# Fitting a nanobody to an addiction module antitoxin

The site on this bacterial addiction module antitoxin poses a mixed chemical problem. Greasy side chains from two helices and a strand lie among lysines, glutamates and glutamines, and the strand exposes backbone that can form hydrogen bonds. A binder has to cover the nonpolar surface without burying polar groups unpaired.

Target sequence: MTYQVEFTKKAFKQLGKLSKDLQQKIKTKVQELADNPRHSGVVKLENSDDRYRIRIGDYRVLYEIEDDLLIVSVIRVGHRRDVYRNE

Starting nanobody (VHH): QVQLVESGGGSVQAGGSLRLSCAASGYDLQFQALGWFRQAPGKEREGVAALFSITGTTYYADSVKGRFTVSLDNAKNTVYLQMNSLKPEDTALYYCAATPRARGDLLSPETYDYWGQGTQVTVSA

Predicted starting complex, target first:
Amino acid sequence: MTYQVEFTKKAFKQLGKLSKDLQQKIKTKVQELADNPRHSGVVKLENSDDRYRIRIGDYRVLYEIEDDLLIVSVIRVGHRRDVYRNE
Amino acid sequence: QVQLVESGGGSVQAGGSLRLSCAASGYDLQFQALGWFRQAPGKEREGVAALFSITGTTYYADSVKGRFTVSLDNAKNTVYLQMNSLKPEDTALYYCAATPRARGDLLSPETYDYWGQGTQVTVSA
Repeated sequence: MTYQVEFTKKAFKQLGKLSKDLQQKIKTKVQELADNPRHSGVVKLENSDDRYRIRIGDYRVLYEIEDDLLIVSVIRVGHRRDVYRNE
Repeated sequence: QVQLVESGGGSVQAGGSLRLSCAASGYDLQFQALGWFRQAPGKEREGVAALFSITGTTYYADSVKGRFTVSLDNAKNTVYLQMNSLKPEDTALYYCAATPRARGDLLSPETYDYWGQGTQVTVSA
């Protein structure tokens, strides 16, 4: 079962600010989410409705899973210090 | 600042081939759903081919399946539409489109956020 992976406008803008090397690492990780959005490297965020994160070094990709639609929606991309803020 | 620019259109006789290009600036296509659309005079814009860049999955309208191929060159940030065995009914203005928000039918124009200006393809009998 394959999920479509999308980026919200905010997440896509955040992604564009990162180095090309980091963007490529993020692509590899989000490809894994298309096949299994709940694989063992994923952490479900406490006190959130179906929010998850994966890590790449000091950076985080926050996403939500919409199982009914088979969509993974990347909502935030950023450094661990900043990514959990609603900005 | 996001720009999609199509090129490669022109006139060709039936049975011929063309390759369309769509170069992006300010926008990284490797994270997108990408689509090719066409509009003939007096008709609505229709989806021709699509590529979901994250997975490499491709989609084609029945009318072009086996004749057209969509592909992405990440290094050049350019999506291509290789059109073989062209027919007069393929005559249209061809557009590329992109969206980071890949929800719904990838051959539907409503799915896409960003559009090019189009390149004309004319196929003579």

All structures and binding outcomes here are computed predictions, and none comes from an assay. Numbering is sequential along each chain, with no antibody scheme. Each step makes replacements in the current lead, the best design so far, and is compared with it.

## Step 1: F31Y + I54W

Q: Does F31Y + I54W improve the predicted fit to the target?

A: No, predicted binding worsens greatly. In the current lead, F31 in CDR1 nestles against target F7, L15, Q23 and K27, while I54 in CDR2 covers target F7 and V30. The variant has no reliable placement. An added hydroxyl or a bulky indole may overcrowd this largely nonpolar patch.

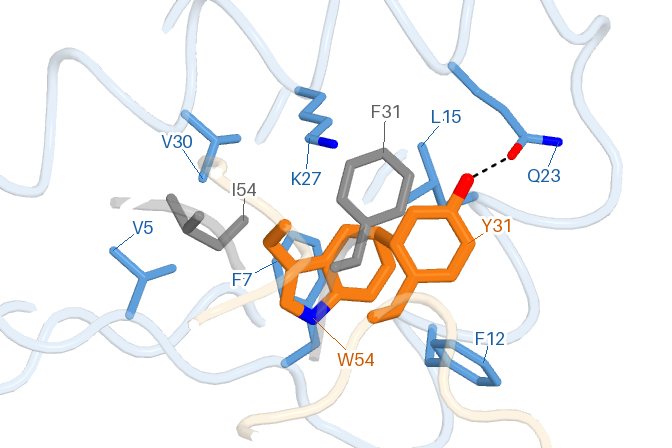
F31Y + I54W near target F7, L15 and V30, with old side chains gray, new ones orange and target residues blue. Here and below, any dashes link polar atoms that lie close in one sampled model; a bond that most other predictions lack is treated as absent in the text.

## Step 2: F31R + F52Y

Q: Is F31R + F52Y predicted to bind worse than the current lead?

A: Yes, far worse, and no convincing complex forms. Arginine would bring positive charge to a greasy patch beside target K27, a plausible cause. F52 in CDR2, which rests on target Q4 and V5, gains a hydroxyl at the same time, so the effects cannot be separated.

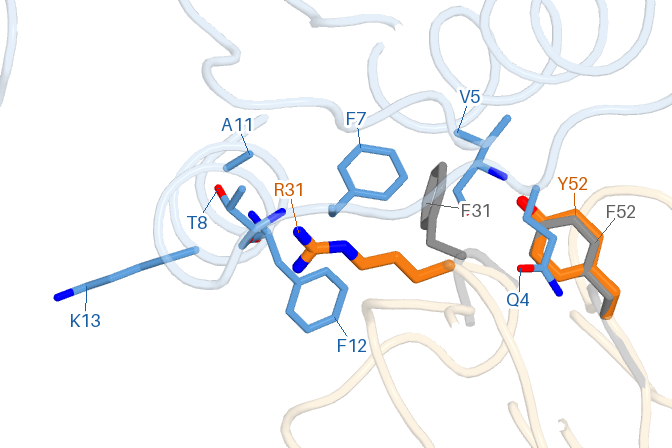
F31R + F52Y laid onto the earlier pose, near target Q4, V5, F7 and F12.

## Step 3: Q30F

Q: Could you tell me whether Q30F is likely to hurt the interaction?

A: No, it is predicted to help greatly. Q30 in CDR1 hydrogen-bonds to target K27, whereas F30 lies against target K27 and Q31. Binder D28 also gains a salt bridge to target K27, and F31 reaches target I26. Covering the carbon stems of these polar side chains seems worth more than the hydrogen bond. Q30F is carried forward.

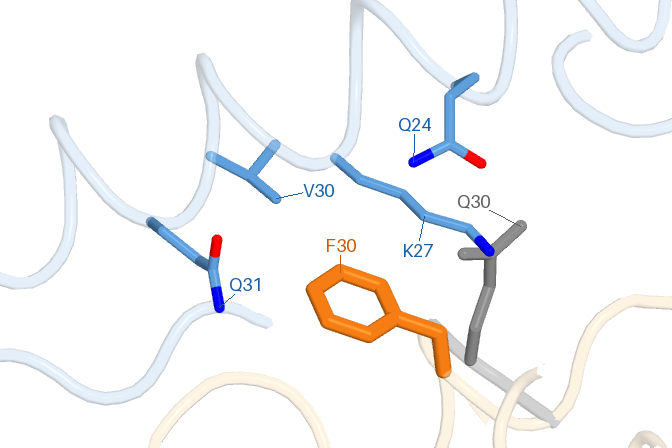
Q30F beside target K27, V30 and Q31.

## Step 4: D28E + F52I

Q: Does D28E + F52I weaken or strengthen the modelled association?

A: It weakens it sharply. E28 in CDR1 keeps the charge of D28 but loses its salt bridge to target K27, and I52 only grazes target Q4. The binder shifts, with F30 moving onto target F7, F12 and L15 as F31 leaves target F7 and L15. The acid's length may matter as well as its charge.

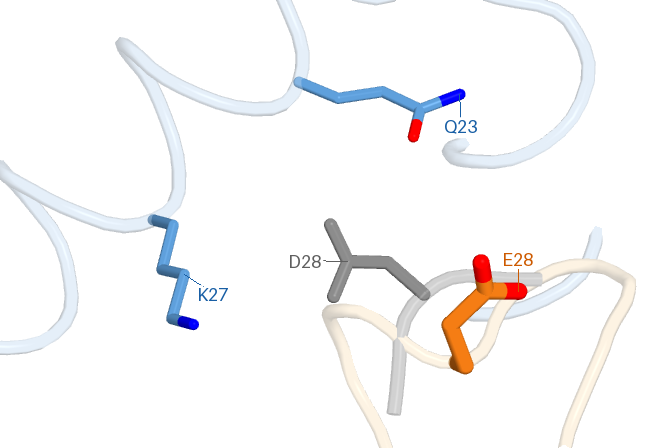
D28E near target Q23 and K27.

## Step 5: F30E

Q: Does F30E improve computed complementarity at the interface?

A: No, predicted binding falls steeply. Glutamate might seem a natural partner for target K27, yet E30 makes no lasting contact where the ring covered target K27 and Q31. The D28 salt bridge goes too. This position appears to need nonpolar surface more than charge.

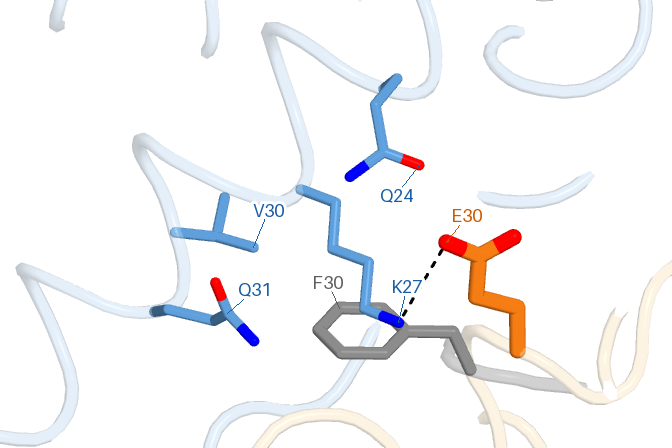
F30E near target K27 and Q31.

## Step 6: A102M

Q: Is A102M expected to bind worse than the current lead?

A: Yes, worse. In CDR3, both alanine and methionine touch target E6 and hydrogen-bond to it through their backbone. The longer side chain finds no new partner, and the contacts do not explain the decline.

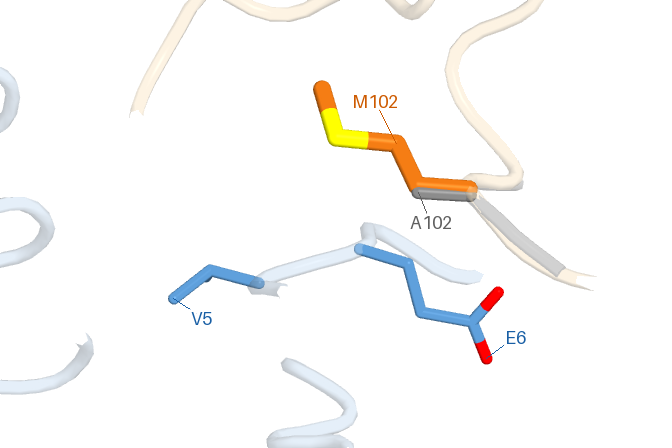
A102M beside target V5 and E6.

## Step 7: F52Y + P100I

Q: Is F52Y + P100I likely to hurt the interaction?

A: Yes, it is predicted to do serious harm. In the current lead, F52 touches target Q4, while P100 in CDR3 pairs its backbone with that of target F7 and leans on target F12. The variant cannot be placed with confidence. Proline's ring may hold the loop in shape, though F52Y could also contribute.

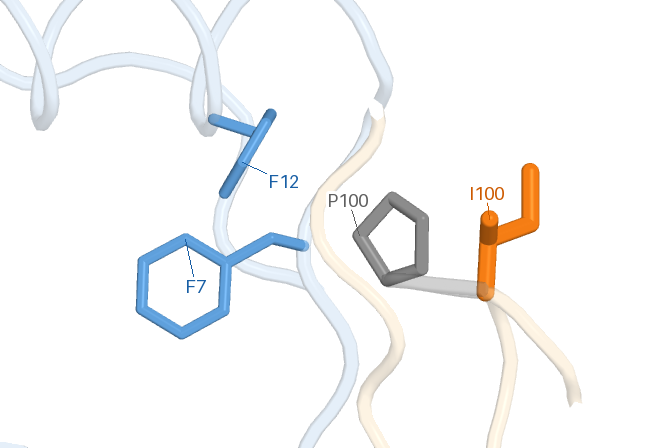
P100I near target F7 and F12.

## Step 8: F30Y + F52N

Q: Does F30Y + F52N weaken or strengthen the predicted association?

A: It weakens it greatly. N52 hydrogen-bonds to target Q4 and the backbone of target V5, but the binder moves. Y30 sits on target K9 and F12, away from target K27 and Q31, and F31 loses target F7. The new polar bonds apparently cannot make up for the displaced packing.

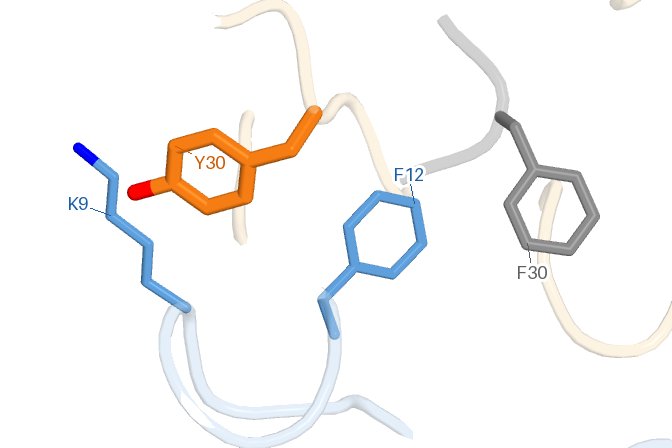
F30Y near target K9 and F12, with the old binder laid onto the new pose.

## Step 9: P100N + R101H

Q: Does P100N + R101H improve the modelled fit?

A: No, predicted binding is much poorer. N100 keeps the backbone pairing with target F7 and adds a hydrogen bond there. Its CDR3 neighbor H101 touches target K9, as R101 does, while F31 loses target Q23. These small changes hardly explain the drop, which may reflect lost loop rigidity or positive charge.

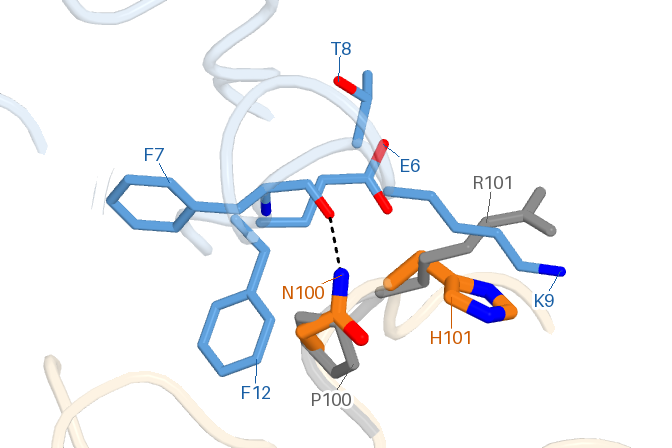
P100N + R101H near target E6, F7, K9 and F12.

## Step 10: Y27E + P100K

Q: Is Y27E + P100K a worse binder in the predictions?

A: Yes, by a wide margin, with no dependable pose. Y27 in CDR1 covers target F12 and G16, and P100 also touches target F12. Both replacements put charge beside that aromatic ring, where shedding water is probably costly.

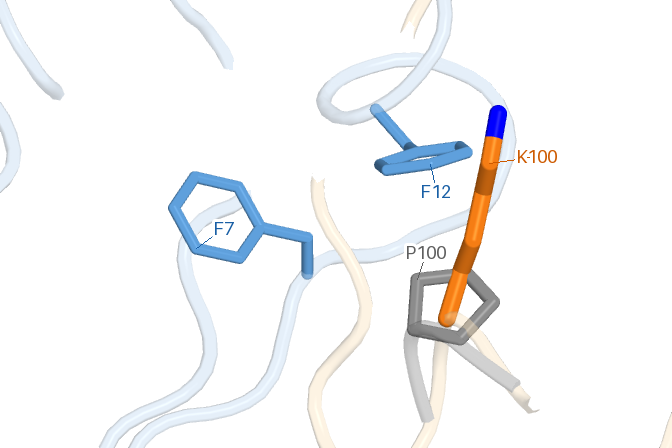
P100K laid onto the earlier pose, near target F7 and F12.

## Step 11: A102D + R103T

Q: Would you expect A102D + R103T to hurt the interaction?

A: Yes, the predicted damage is large. R103 in CDR3 forms salt bridges with target E6 and E66 and lies on target I71, while A102 adjoins target E6. The variant has no credible placement. Removing a positive charge and adding a negative one probably sets the loop against this acidic patch.

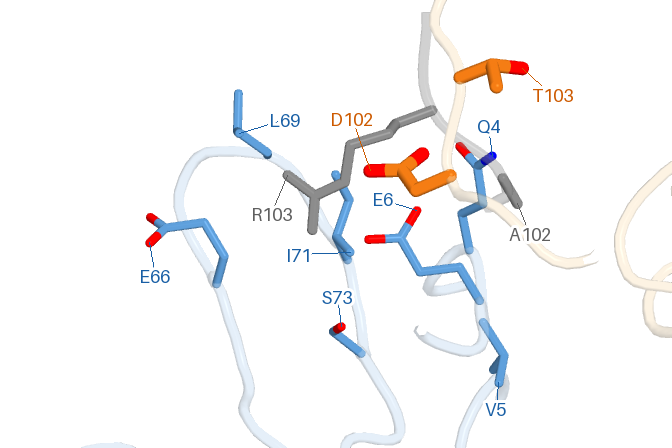
A102D + R103T near target E6, E66 and I71.

## Step 12: Q32L + F52I

Q: Does Q32L + F52I weaken or strengthen the computed association?

A: It strengthens it. L32 in CDR1 meets target F12 as Q32 does, but with a nonpolar side chain that should suit the ring better. I52 keeps the contact with target Q4. Packing also extends from F30 to target V30, P100 to target F7 and R101 to target E6. F52I fared badly alongside D28E, so its effect may depend on its partner, and neither replacement earns the credit alone. Both are carried forward.

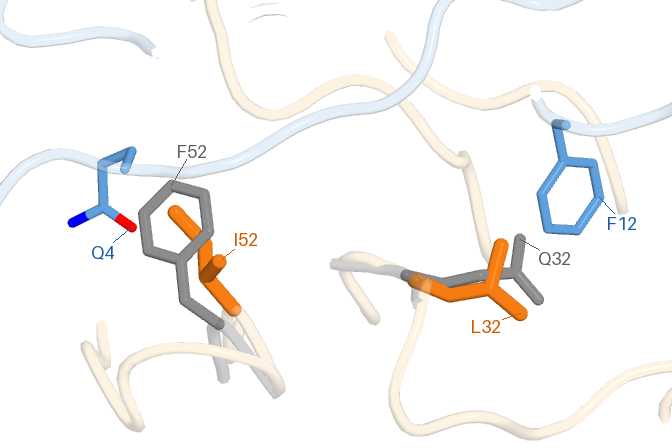
Q32L + F52I beside target F12 and Q4.

## Step 13: Y27A + F31L

Q: Does Y27A + F31L improve predicted complementarity?

A: No, predicted binding is about the same. A27 keeps target F12 but loses G16. L31 keeps target F7 and K27 but loses L15, Q23 and I26. The contacts do not show why this thinner packing is tolerated, and the current lead stays.

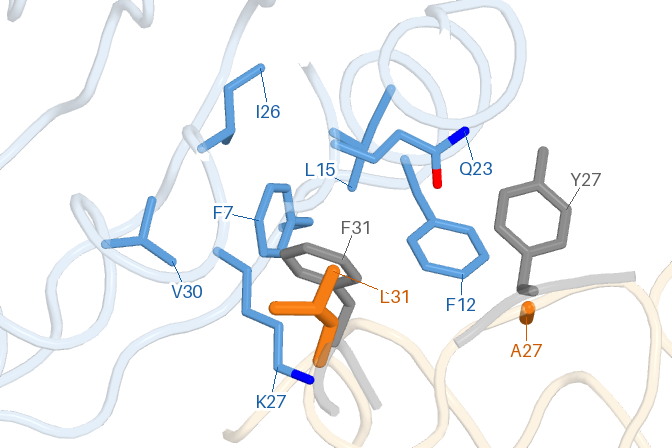
Y27A + F31L near target F7, F12, L15 and K27.

## Step 14: S108T

Q: Is S108T predicted to bind worse than the current lead?

A: No, they are comparable. Neither side chain at this CDR3 position makes steady contact with the target, so the extra methyl probably has little to act on. The replacement is not kept.

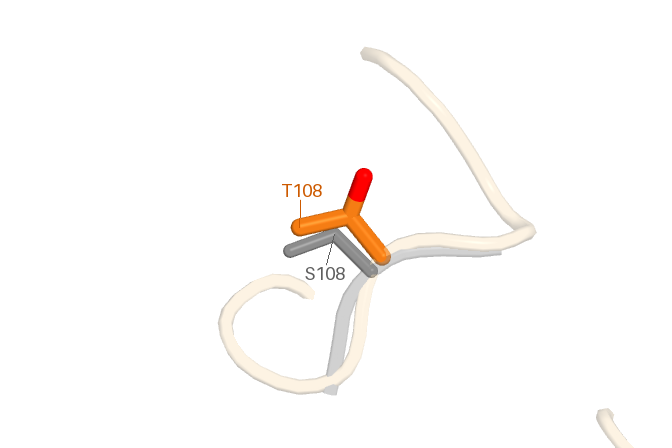
S108T, with no target residue close enough to draw.

## Step 15: P100K + D113E

Q: Could you say whether P100K + D113E is likely to hurt the interaction?

A: Yes, it is expected to hurt badly, and no reliable complex emerges. P100 rests on target F7 and F12, and D113 in CDR3 forms a salt bridge with target K9. A flexible, charged lysine beside those rings is the likelier culprit, though the longer acid may play a part.

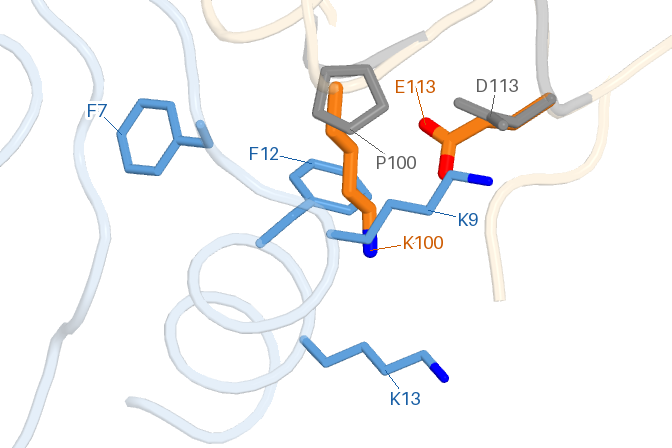
P100K + D113E laid onto the earlier pose, near target F7, K9 and F12.

## Step 16: F31L

Q: Does F31L alone weaken or strengthen the modelled association?

A: It weakens it greatly. Leucine holds target F7, L15 and K27 but no longer reaches target Q23 or I26, and F30 loses target V30. This suggests that phenylalanine fills the space better. Yet the same replacement is tolerated alongside Y27A, so the need depends on context in a way the contacts leave unexplained.

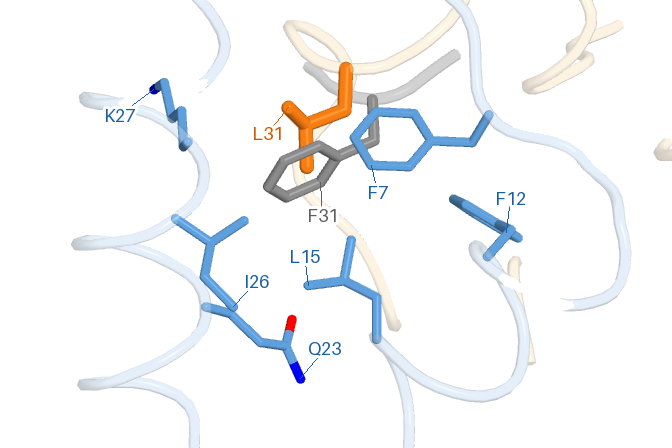
F31L among target F7, L15, Q23, I26 and K27.

## Step 17: T57S + T99G

Q: Does T57S + T99G improve the predicted fit?

A: Yes, predicted binding improves. S57 in CDR2 keeps the hydrogen bond that T57 makes to target Q4, and position 99 in CDR3 has no steady target contact before or after. I54 gains target F7 and T55 gains target T2, while some contacts go, including the D113 salt bridge to target K9. Smaller residues may let the loops settle differently, but their separate effects are unknown. Both are carried forward.

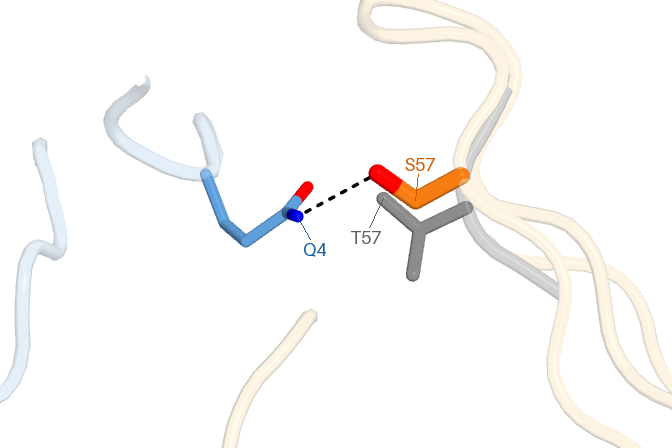
T57S beside target Q4.

## Step 18: L32V + P100I

Q: Is L32V + P100I computed to bind worse than the current lead?

A: Yes, much worse. V32 still touches target F12, and I100 keeps proline's contacts while adding target K9. However, Y27 loses a hydrogen bond to the backbone of target F12, and R103 stops packing on target E6. Side-chain shape and loop rigidity may matter here beyond greasiness.

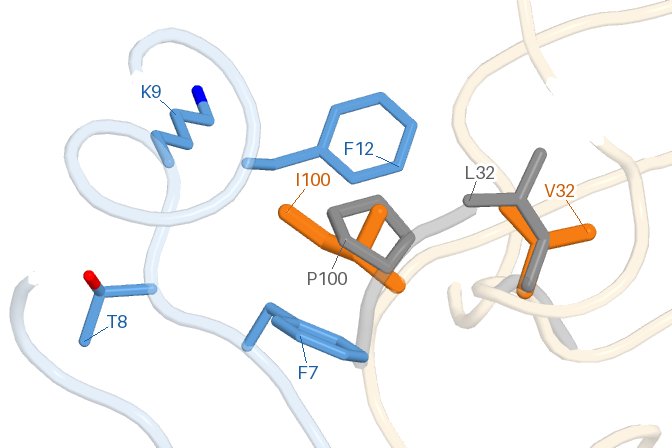
L32V + P100I near target F7, K9 and F12.

## Step 19: L32R + R103Y

Q: Is L32R + R103Y likely to harm the interaction?

A: Yes, the prediction is far poorer, with no trustworthy pose. Arginine brings charge to where L32 covers target F12, and tyrosine cannot reproduce the salt bridges from R103 to target E6 and E66. Either mismatch could be responsible.

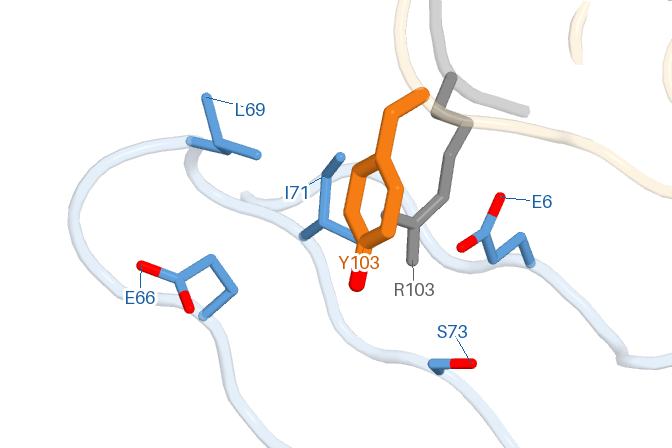
R103Y near target E6, E66 and I71.

## The resulting design

The best design is the lead from step 17, carrying Q30F + Q32L + F52I + T57S + T99G. It is predicted to bind far better than the starting nanobody, with a confidently modelled interface.

Final sequence: QVQLVESGGGSVQAGGSLRLSCAASGYDLFFLALGWFRQAPGKEREGVAALISITGSTYYADSVKGRFTVSLDNAKNTVYLQMNSLKPEDTALYYCAAGPRARGDLLSPETYDYWGQGTQVTVSA

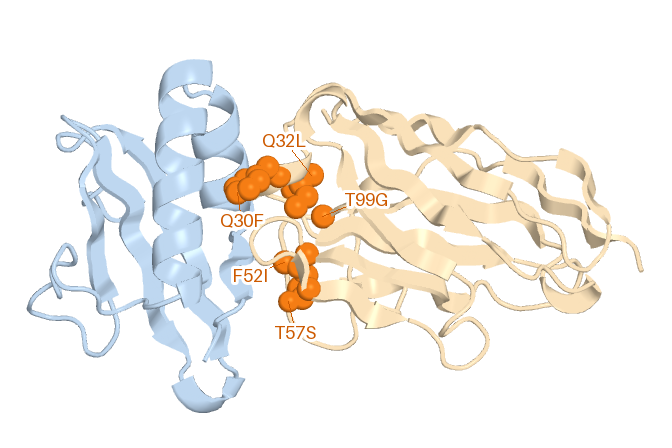
The final complex, with the target pale blue, the binder pale orange and side chains that differ from the start as orange spheres.

## What this target wants from a binder

The predictions favor a nonpolar core. Binder F30 covers target K27 and Q31, and is the one replacement shown to help by itself. F31 fills the space around target F7, L15 and I26, with I54 alongside on target F7 and V30. L32 and Y27 cover target F12, although Y27 can shrink when F31 does too.

Along the target's strands, the predictions favor proline at binder position 100 for backbone pairing with target F7, a small alanine at 102, and arginines at 101 and 103 facing target E6, with R103 also reaching E66. At the edges, binder D28 pairs with target K27, and I52 and the small hydroxyl of S57 meet target Q4.

The predictions disfavor glutamate at binder position 30 and methionine at 102. They also argue against charge beside target F7 and F12 and against replacing binder P100 or R103, although that evidence comes only from paired replacements.